# Minibinder candidates against 6-carboxy-5,6,7,8-tetrahydropterin synthase

The target is 6-carboxy-5,6,7,8-tetrahydropterin synthase from Desulfovibrionaceae, an enzyme of the pathway that leads to queuosine, a modified base in tRNA. The sequence used here may be one domain of it. The binder is a helical minibinder of 67 residues. Structures and binding effects alike are computed: a model predicts each complex and scores its interface, and nothing here is measured.

Target sequence: MPPIYTIAVAGDFSAAHRLPGHPGPCAAMHGHNFQVTAEICADSLINGMVADFLDVRTAMDAIFADLDHACLNDVPALDPPTAEVLAGYILSRLKARLDDGRVRVTAVTVVESRGLAATCREA

Starting design: MKTVRELLIEALEAFAEGDDDRSQDRLNEIGEQLEAAGDEEGLEANDELWMVMLSLVRERRRRAAAQ

## The site and the starting interface

The site on the target combines strand residues (Ser14 to Ala16 and His30 to Asn33) with loop residues (Arg18, Cys26 to Met29, and Asp68 to Cys71). Asp74, on a helix, lies at its edge. Much of the surface is small or flat, with charge at Arg18 and Asp68.

The binder covers it with two helices. On helix 2, Asp21 and Gln24 hydrogen-bond to target Asn33, Asn28 sits against His30 and bonds to the backbone of Gly31, and Glu35 reaches the backbone of Ala28. On helix 3, Leu43 rests on Ala28, Asp47 forms a salt bridge with Arg18, and Trp50 covers Ala16, Met29, His30 and Gly31. Further along, Met51 touches Cys71, Leu54 fills the space around Ala16, His69, Ala70 and Cys71, Val57 and Arg58 lie on His69, and Arg61 pairs with Asp68.

Each candidate below carries one substitution and is compared with the best design so far, which at the outset is the starting design.

## Helix 2 near His69, and the Arg18 corner

The first candidate changes Asp20 to Thr on binder helix 2, and it scores below the starting design, which is kept. Asp20 has only a marginal contact with target His69, and Thr20 has the same. The substitution removes a negative charge, but the contacts do not explain the loss.

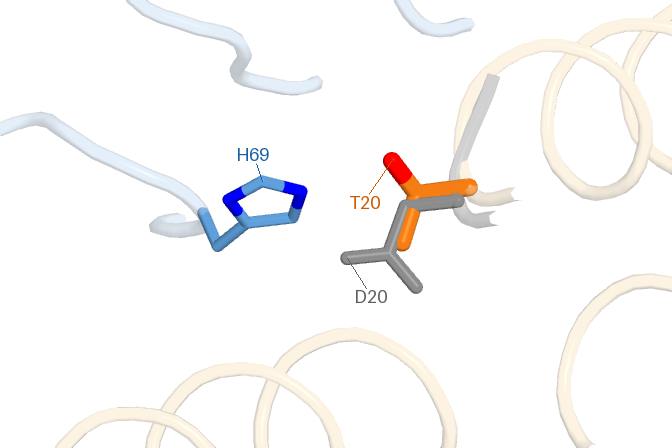
Asp20 to Thr on the binder, with the old side chain in gray, the new one in orange and target His69 in blue. In every panel, a dashed line is a polar contact in that particular model; some don't hold up in repeat predictions, and the text doesn't count them.

Asp47 to Thr, on helix 3, comes out level with the starting design, so nothing is carried forward. Asp47 forms a salt bridge with target Arg18, whereas Thr47 only grazes Arg18 and Met29. Losing an ion pair without a predicted penalty suggests that the pair adds little here, perhaps because a small polar side chain is also comfortable beside Arg18.

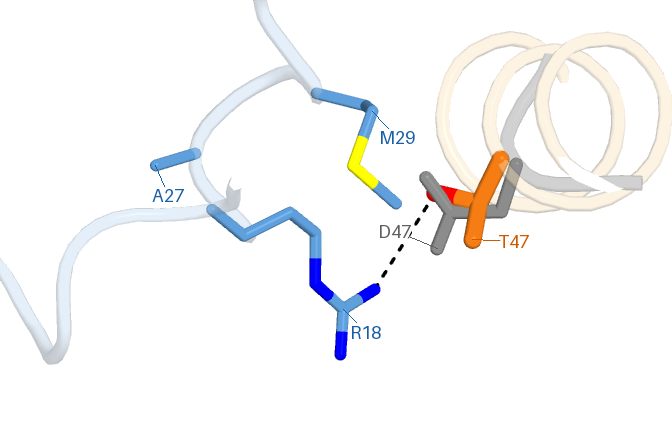
Asp47 to Thr on the binder, beside target residues Arg18, Ala27 and Met29.

## Across both helices: Leu54, Gln24 and Trp50

Leu54 to Val is strongly disfavored by the calculation, and the starting design remains the reference. Leu54 sits on helix 3 against target Ala16, His69, Ala70 and Cys71. With Val54 the model does not settle on a reliable placement of the binder, so there are no new contacts to interpret. Valine is smaller than leucine, and a less well filled contact is a plausible cause.

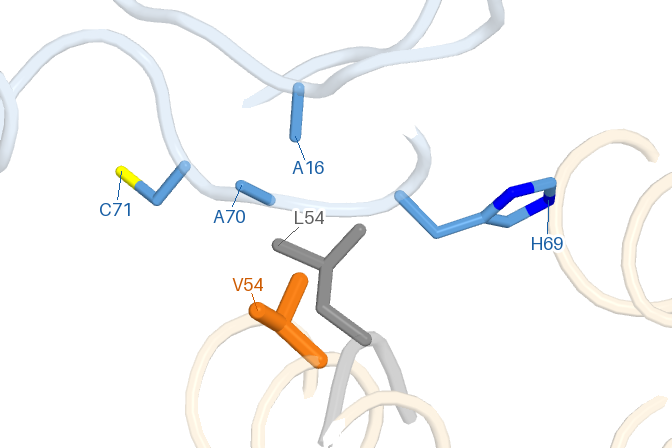
Leu54 to Val on the binder, with target residues Ala16, His69, Ala70 and Cys71.

Gln24 to Thr is a poorer predicted binder than the best design so far and is not kept. On helix 2, Gln24 lies over target Gly31 and His32 and hydrogen-bonds to Asn33. Thr24 retains only the contact with Gly31, and neighboring Asp21 loses its own bond to Asn33. Arg58 also shifts its hydrogen bond from the backbone of Asp68 to that of His69. The shorter side chain probably cannot replace what glutamine's longer amide does near Asn33.

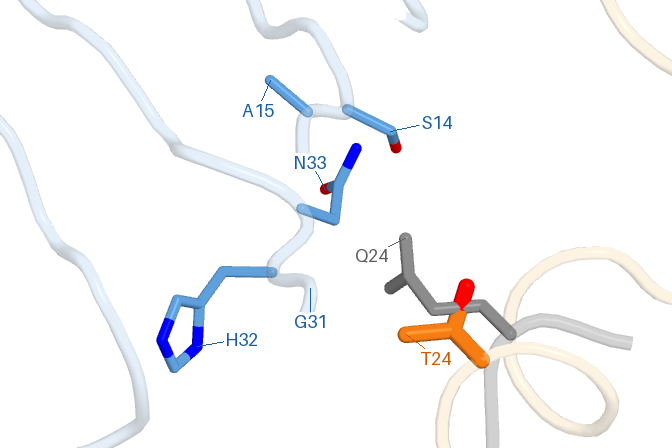
Gln24 to Thr on the binder, near target residues Ser14, Ala15, Gly31, His32 and Asn33.

With Trp50 to Phe, binding is expected to suffer badly, and the starting design stays in place. Trp50 is the broadest contact on helix 3: it covers target Ala16, Met29, His30 and Gly31, and its side chain hydrogen-bonds to the backbone of Met29. Phe50 gives no dependable pose. Phenylalanine is aromatic too, but it is smaller and has no hydrogen-bonding group, so aromatic character alone is apparently not enough.

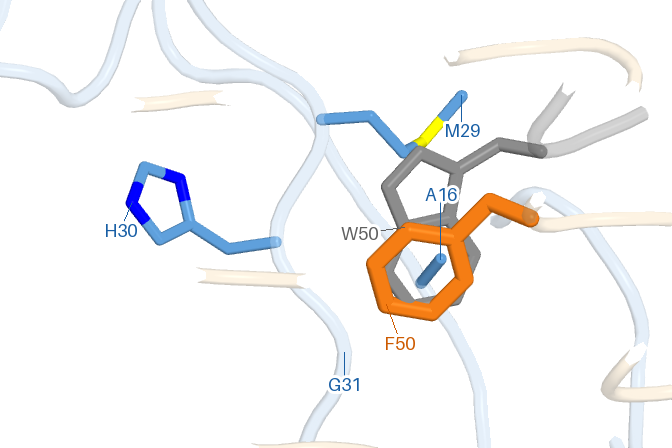
Trp50 to Phe on the binder, with target residues Ala16, Met29, His30 and Gly31.

## Arg18 again, and the strand at His30

Asp47 to Tyr falls far below the best design so far and is dropped. The salt bridge with target Arg18 gives way to tyrosine's ring lying against Arg18 and Met29, while Leu54 loses its contact with Ala16. More contact at this position does not mean a better score. The bulk of tyrosine is a likely problem, since the much smaller threonine is tolerated in the same place.

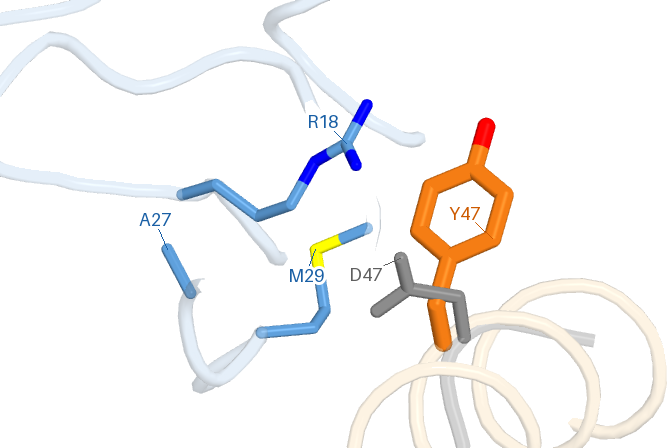
Asp47 to Tyr on the binder, with target residues Arg18, Ala27 and Met29.

Asn28 to His, on helix 2, is expected to hurt binding severely, so the starting design is retained. Asn28 rests on target His30 and hydrogen-bonds to the backbone of Gly31. The model finds no trustworthy arrangement for the His28 candidate. Histidine is polar but larger and differently shaped, which may not suit this place beside the strand.

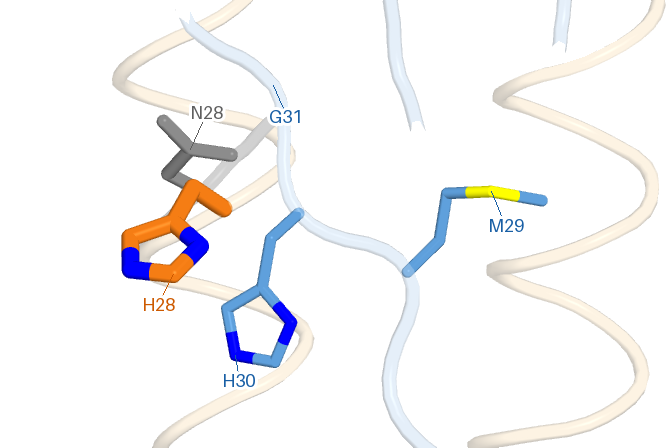
Asn28 to His on the binder, with target residues Met29, His30 and Gly31.

Asn28 to Thr meets the same fate: a much lower score, no reliable pose, and no change to the best design so far. Threonine can also form hydrogen bonds, but it is shorter than asparagine and lacks the amide. Taken with the histidine candidate, this suggests that polarity alone does not replace Asn28.

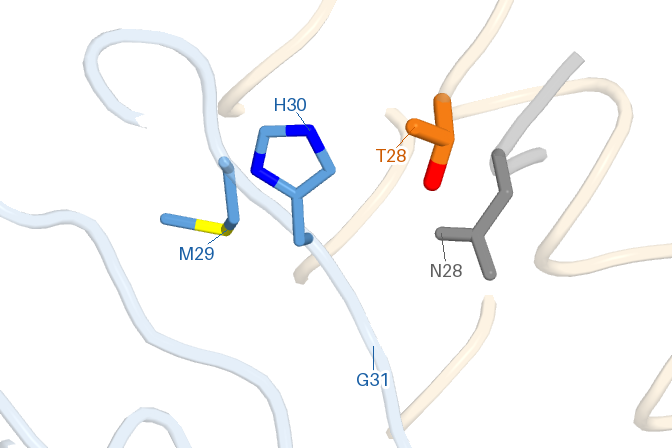
Asn28 to Thr on the binder, with target residues Met29, His30 and Gly31.

## The Ala28 loop and the start of helix 3

Leu43 to Ala scores below the best design so far and goes no further. Leu43 lies near the start of helix 3 and rests on target Ala28. Ala43 keeps no lasting contact with the target, and Leu54, further along the helix, loses its touch on Ala16. The simplest reading is that alanine is too small to cover the loop.

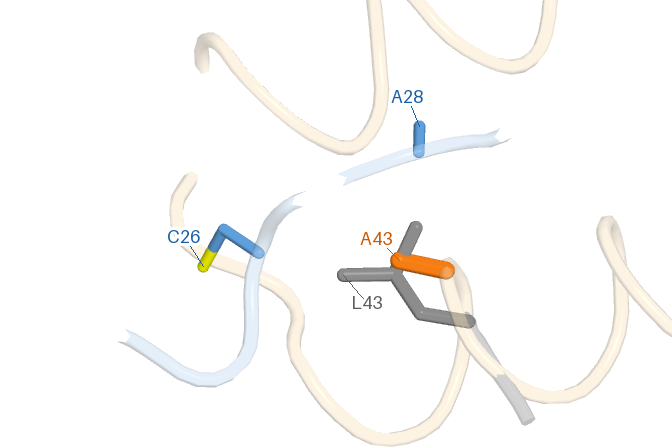
Leu43 to Ala on the binder, near target residues Cys26 and Ala28.

Asp47 to Val is heavily disfavored by the calculation, leaving the starting design as the reference. The salt bridge with target Arg18 cannot form, and the model offers no pose it is sure of. Valine is close to threonine in size, yet threonine holds its score here, so the likely difference is polarity: a greasy side chain seems a poor neighbor for Arg18.

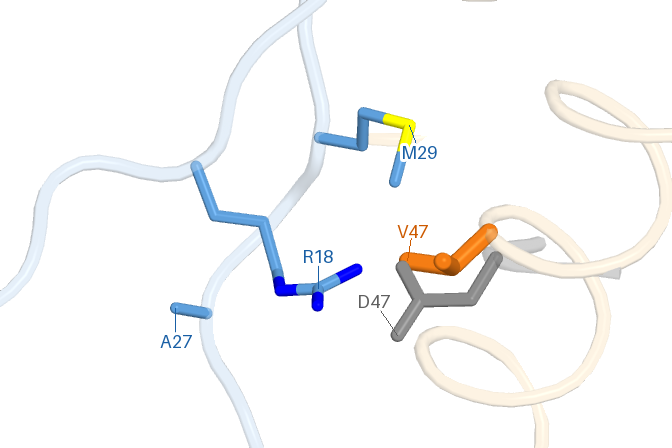
Asp47 to Val on the binder, laid onto the earlier design's pose, with target residues Arg18, Ala27 and Met29.

Leu43 to Ile leaves the score essentially unchanged, and the starting design is kept. Ile43 rests on target Ala28 just as Leu43 does. The two side chains are equally large and equally hydrophobic, which fits the result and contrasts with the loss seen for alanine.

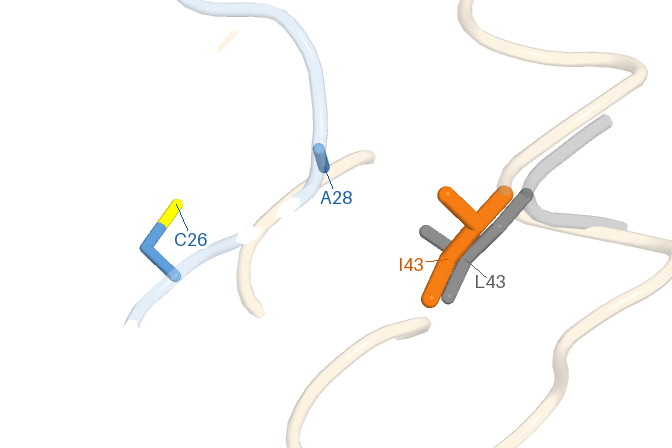
Leu43 to Ile on the binder, near target residues Cys26 and Ala28.

Glu40 to Gln makes no real difference to the prediction either, and it is not carried forward. Neither side chain has a steady contact with the target, so removing this negative charge costs little. The one recorded change is elsewhere, where Glu35 loses its hydrogen bond to the backbone of target Ala28, apparently without much effect on the score.

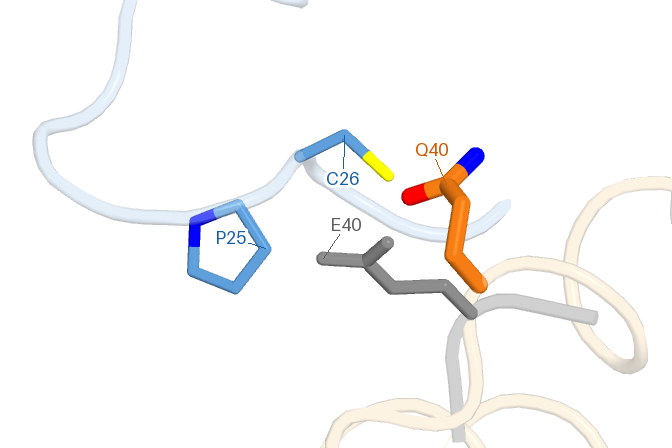
Glu40 to Gln on the binder, near target residues Pro25 and Cys26.

## Helix 3 along His69, Asp68 and Cys71

Leu54 to Pro is a far poorer predicted binder, and the starting design still stands. Leucine's contacts with target Ala16, His69, Ala70 and Cys71 have no confident counterpart in the new model. Proline disrupts helices, and position 54 lies within helix 3, so the damage probably extends beyond the lost side chain.

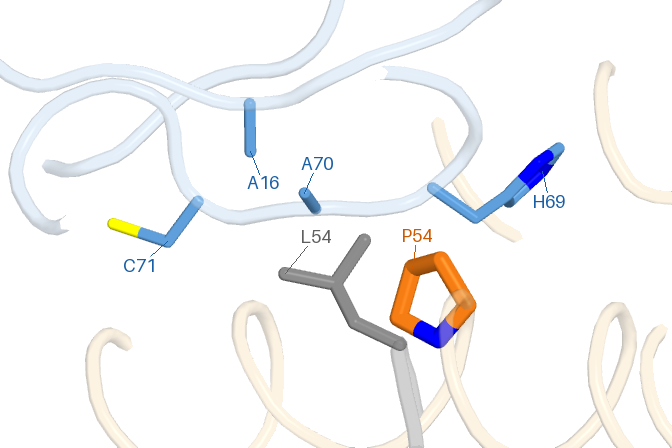
Leu54 to Pro on the binder, laid onto the earlier design's pose, with target residues Ala16, His69, Ala70 and Cys71.

Arg61 to Met scores level with the best design so far, which does not change. Arg61 forms a salt bridge with target Asp68, while Met61 lies on His69 instead, and Leu54 loses its contact with Ala16. Hydrophobic contact with His69 may roughly make up for the lost charge pairing.

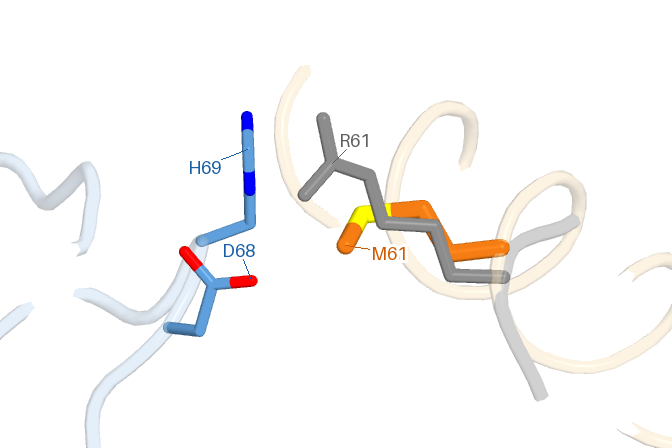
Arg61 to Met on the binder, with target residues Asp68 and His69.

Met51 to Arg is expected to help, and this candidate becomes the best design so far. On helix 3, Met51 touches only target Cys71. Arg51 keeps that contact and adds a salt bridge with Asp74, a target residue the starting design leaves unused. Other contacts shift as well: Asp47 now also touches Met29, and Arg58 bonds to the backbone of His69 instead of Asp68, while Glu35 loses its bond to Ala28 and Leu54 its contact with Ala16. The new pairing of opposite charges is the likeliest source of the gain.

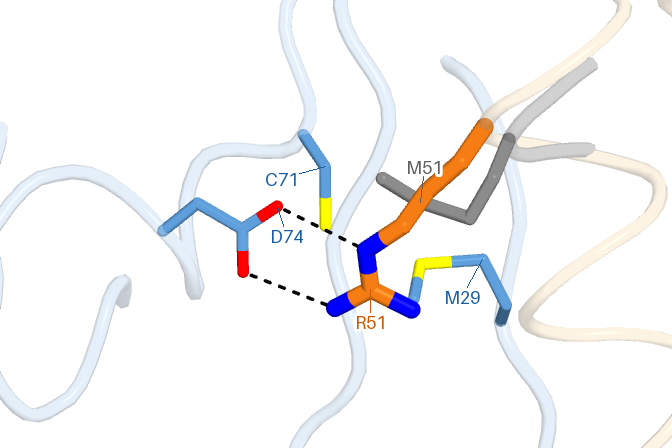
Met51 to Arg on the binder, with target residues Met29, Cys71 and Asp74.

## The middle of helix 3: Trp50 and Leu54

Trp50 to Ile, made in the design that carries Arg51, scores far below it and is rejected. Ile50 touches only target Met29, giving up Ala16, His30, Gly31 and the backbone bond. The surroundings change too: Gln24 loses its bond to Asn33, and Arg51 leaves Cys71 and ends up near Arg18, where like charges repel. Glu32 gains a hydrogen bond to His30, which does not rescue the score. Isoleucine is probably too small to do tryptophan's work.

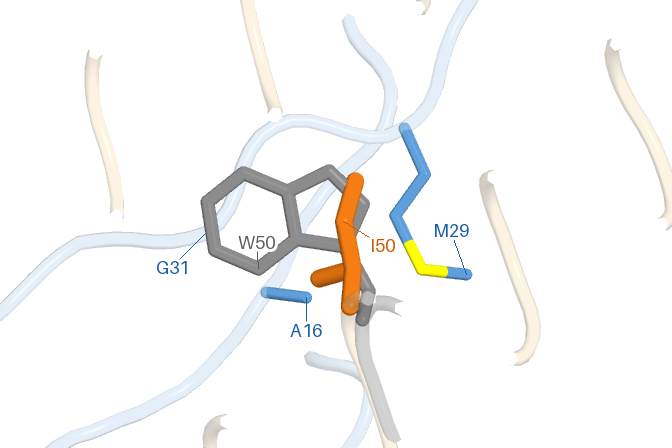
Trp50 to Ile on the binder, with the old binder laid onto the new pose and target residues Ala16, Met29 and Gly31.

Leu54 to Ala is disfavored by the calculation, and the Arg51 design remains the best so far. In that design Leu54 lies on target His69, Ala70 and Cys71. Ala54 keeps only a faint touch on His69, and Asp47 loses its contact with Met29. Too little side chain is left to fill the space, a likely reason for the drop.

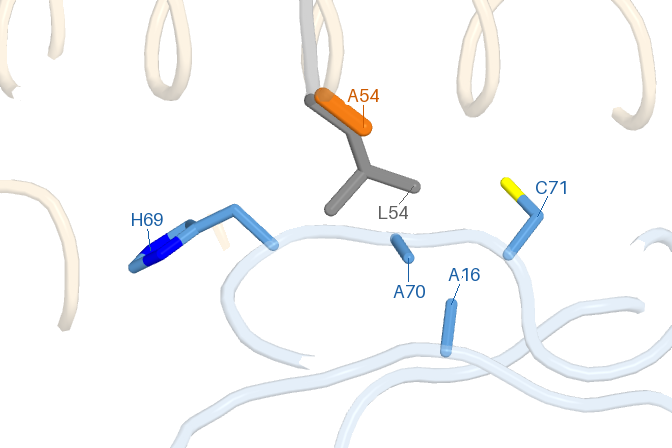
Leu54 to Ala on the binder, with target residues Ala16, His69, Ala70 and Cys71.

Trp50 to Leu brings another large predicted loss, so the Arg51 design is kept. The model reaches no firm pose from which to read contacts. Like isoleucine, leucine is smaller than tryptophan and cannot hydrogen-bond through its side chain to the backbone of target Met29.

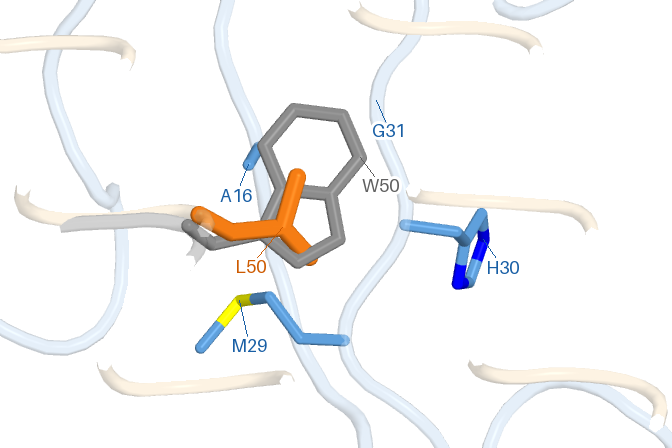
Trp50 to Leu on the binder, laid onto the earlier design's pose, with target residues Ala16, Met29, His30 and Gly31.

Leu54 to Tyr scores above the Arg51 design and replaces it as the best design so far. Tyr54 lies on target Ala15, Ala16, His69 and Ala70, so it gains the two strand alanines and gives up Cys71. A larger, aromatic side chain appears to span this shallow, alanine-rich surface better than leucine does.

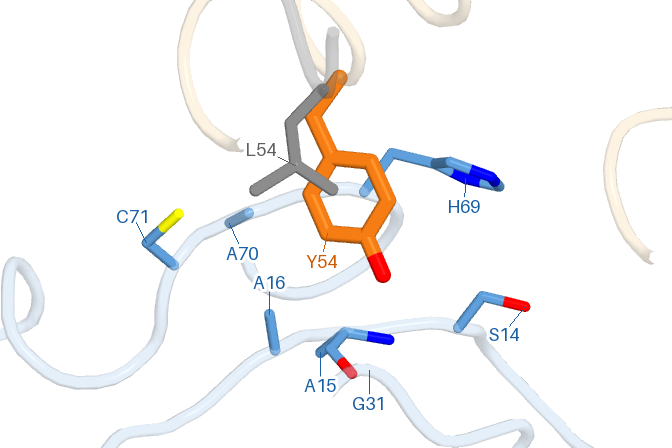
Leu54 to Tyr on the binder, with target residues Ser14, Ala15, Ala16, Gly31, His69, Ala70 and Cys71.

## The overall best design

The overall best design carries two substitutions, Met51 to Arg and Leu54 to Tyr, and is a far better predicted binder than the starting design. The model is confident in its interface. Whether it binds in reality is unknown.

Final design: MKTVRELLIEALEAFAEGDDDRSQDRLNEIGEQLEAAGDEEGLEANDELWRVMYSLVRERRRRAAAQ

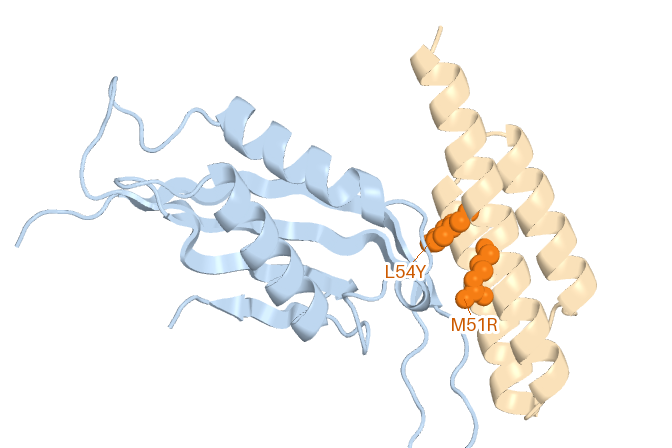
The whole final complex, with the target in pale blue, the binder in pale orange and the side chains that differ from the start shown as orange spheres.

## What this target wants from a binder

The predictions favor a binder whose helix 3 carries most of the contact, with helix 2 supplying polar contacts to the strand. At position 50 they favor tryptophan, which covers Ala16, Met29, His30 and Gly31 and bonds to the backbone of Met29; phenylalanine, isoleucine and leucine all lose heavily. At position 54 they favor a large side chain over Ala16, His69 and Ala70. Tyrosine does better than leucine, while alanine, valine and especially helix-breaking proline are best avoided.

At position 51, arginine is favored for its reach to Asp74, though several other contacts move at the same time. Position 43 needs a hydrophobic side chain large enough to cover Ala28, and leucine and isoleucine serve equally well. Beside Arg18, position 47 favors something small and polar: aspartate and threonine score alike, while valine and tyrosine are strongly disfavored.

On helix 2, asparagine at position 28 is best left alone, as both replacements tried lose badly. Glutamine at position 24 is favored over threonine for its link to Asn33. Aspartate at position 20 also scores better than threonine, for reasons the contacts do not show.

Not every charge matters equally in these predictions. Arg61 can give way to methionine, and Glu40 to glutamine, with little change. Asp21, Glu35, Val57 and Arg58 also contact the target but are never substituted themselves, so their individual importance remains open.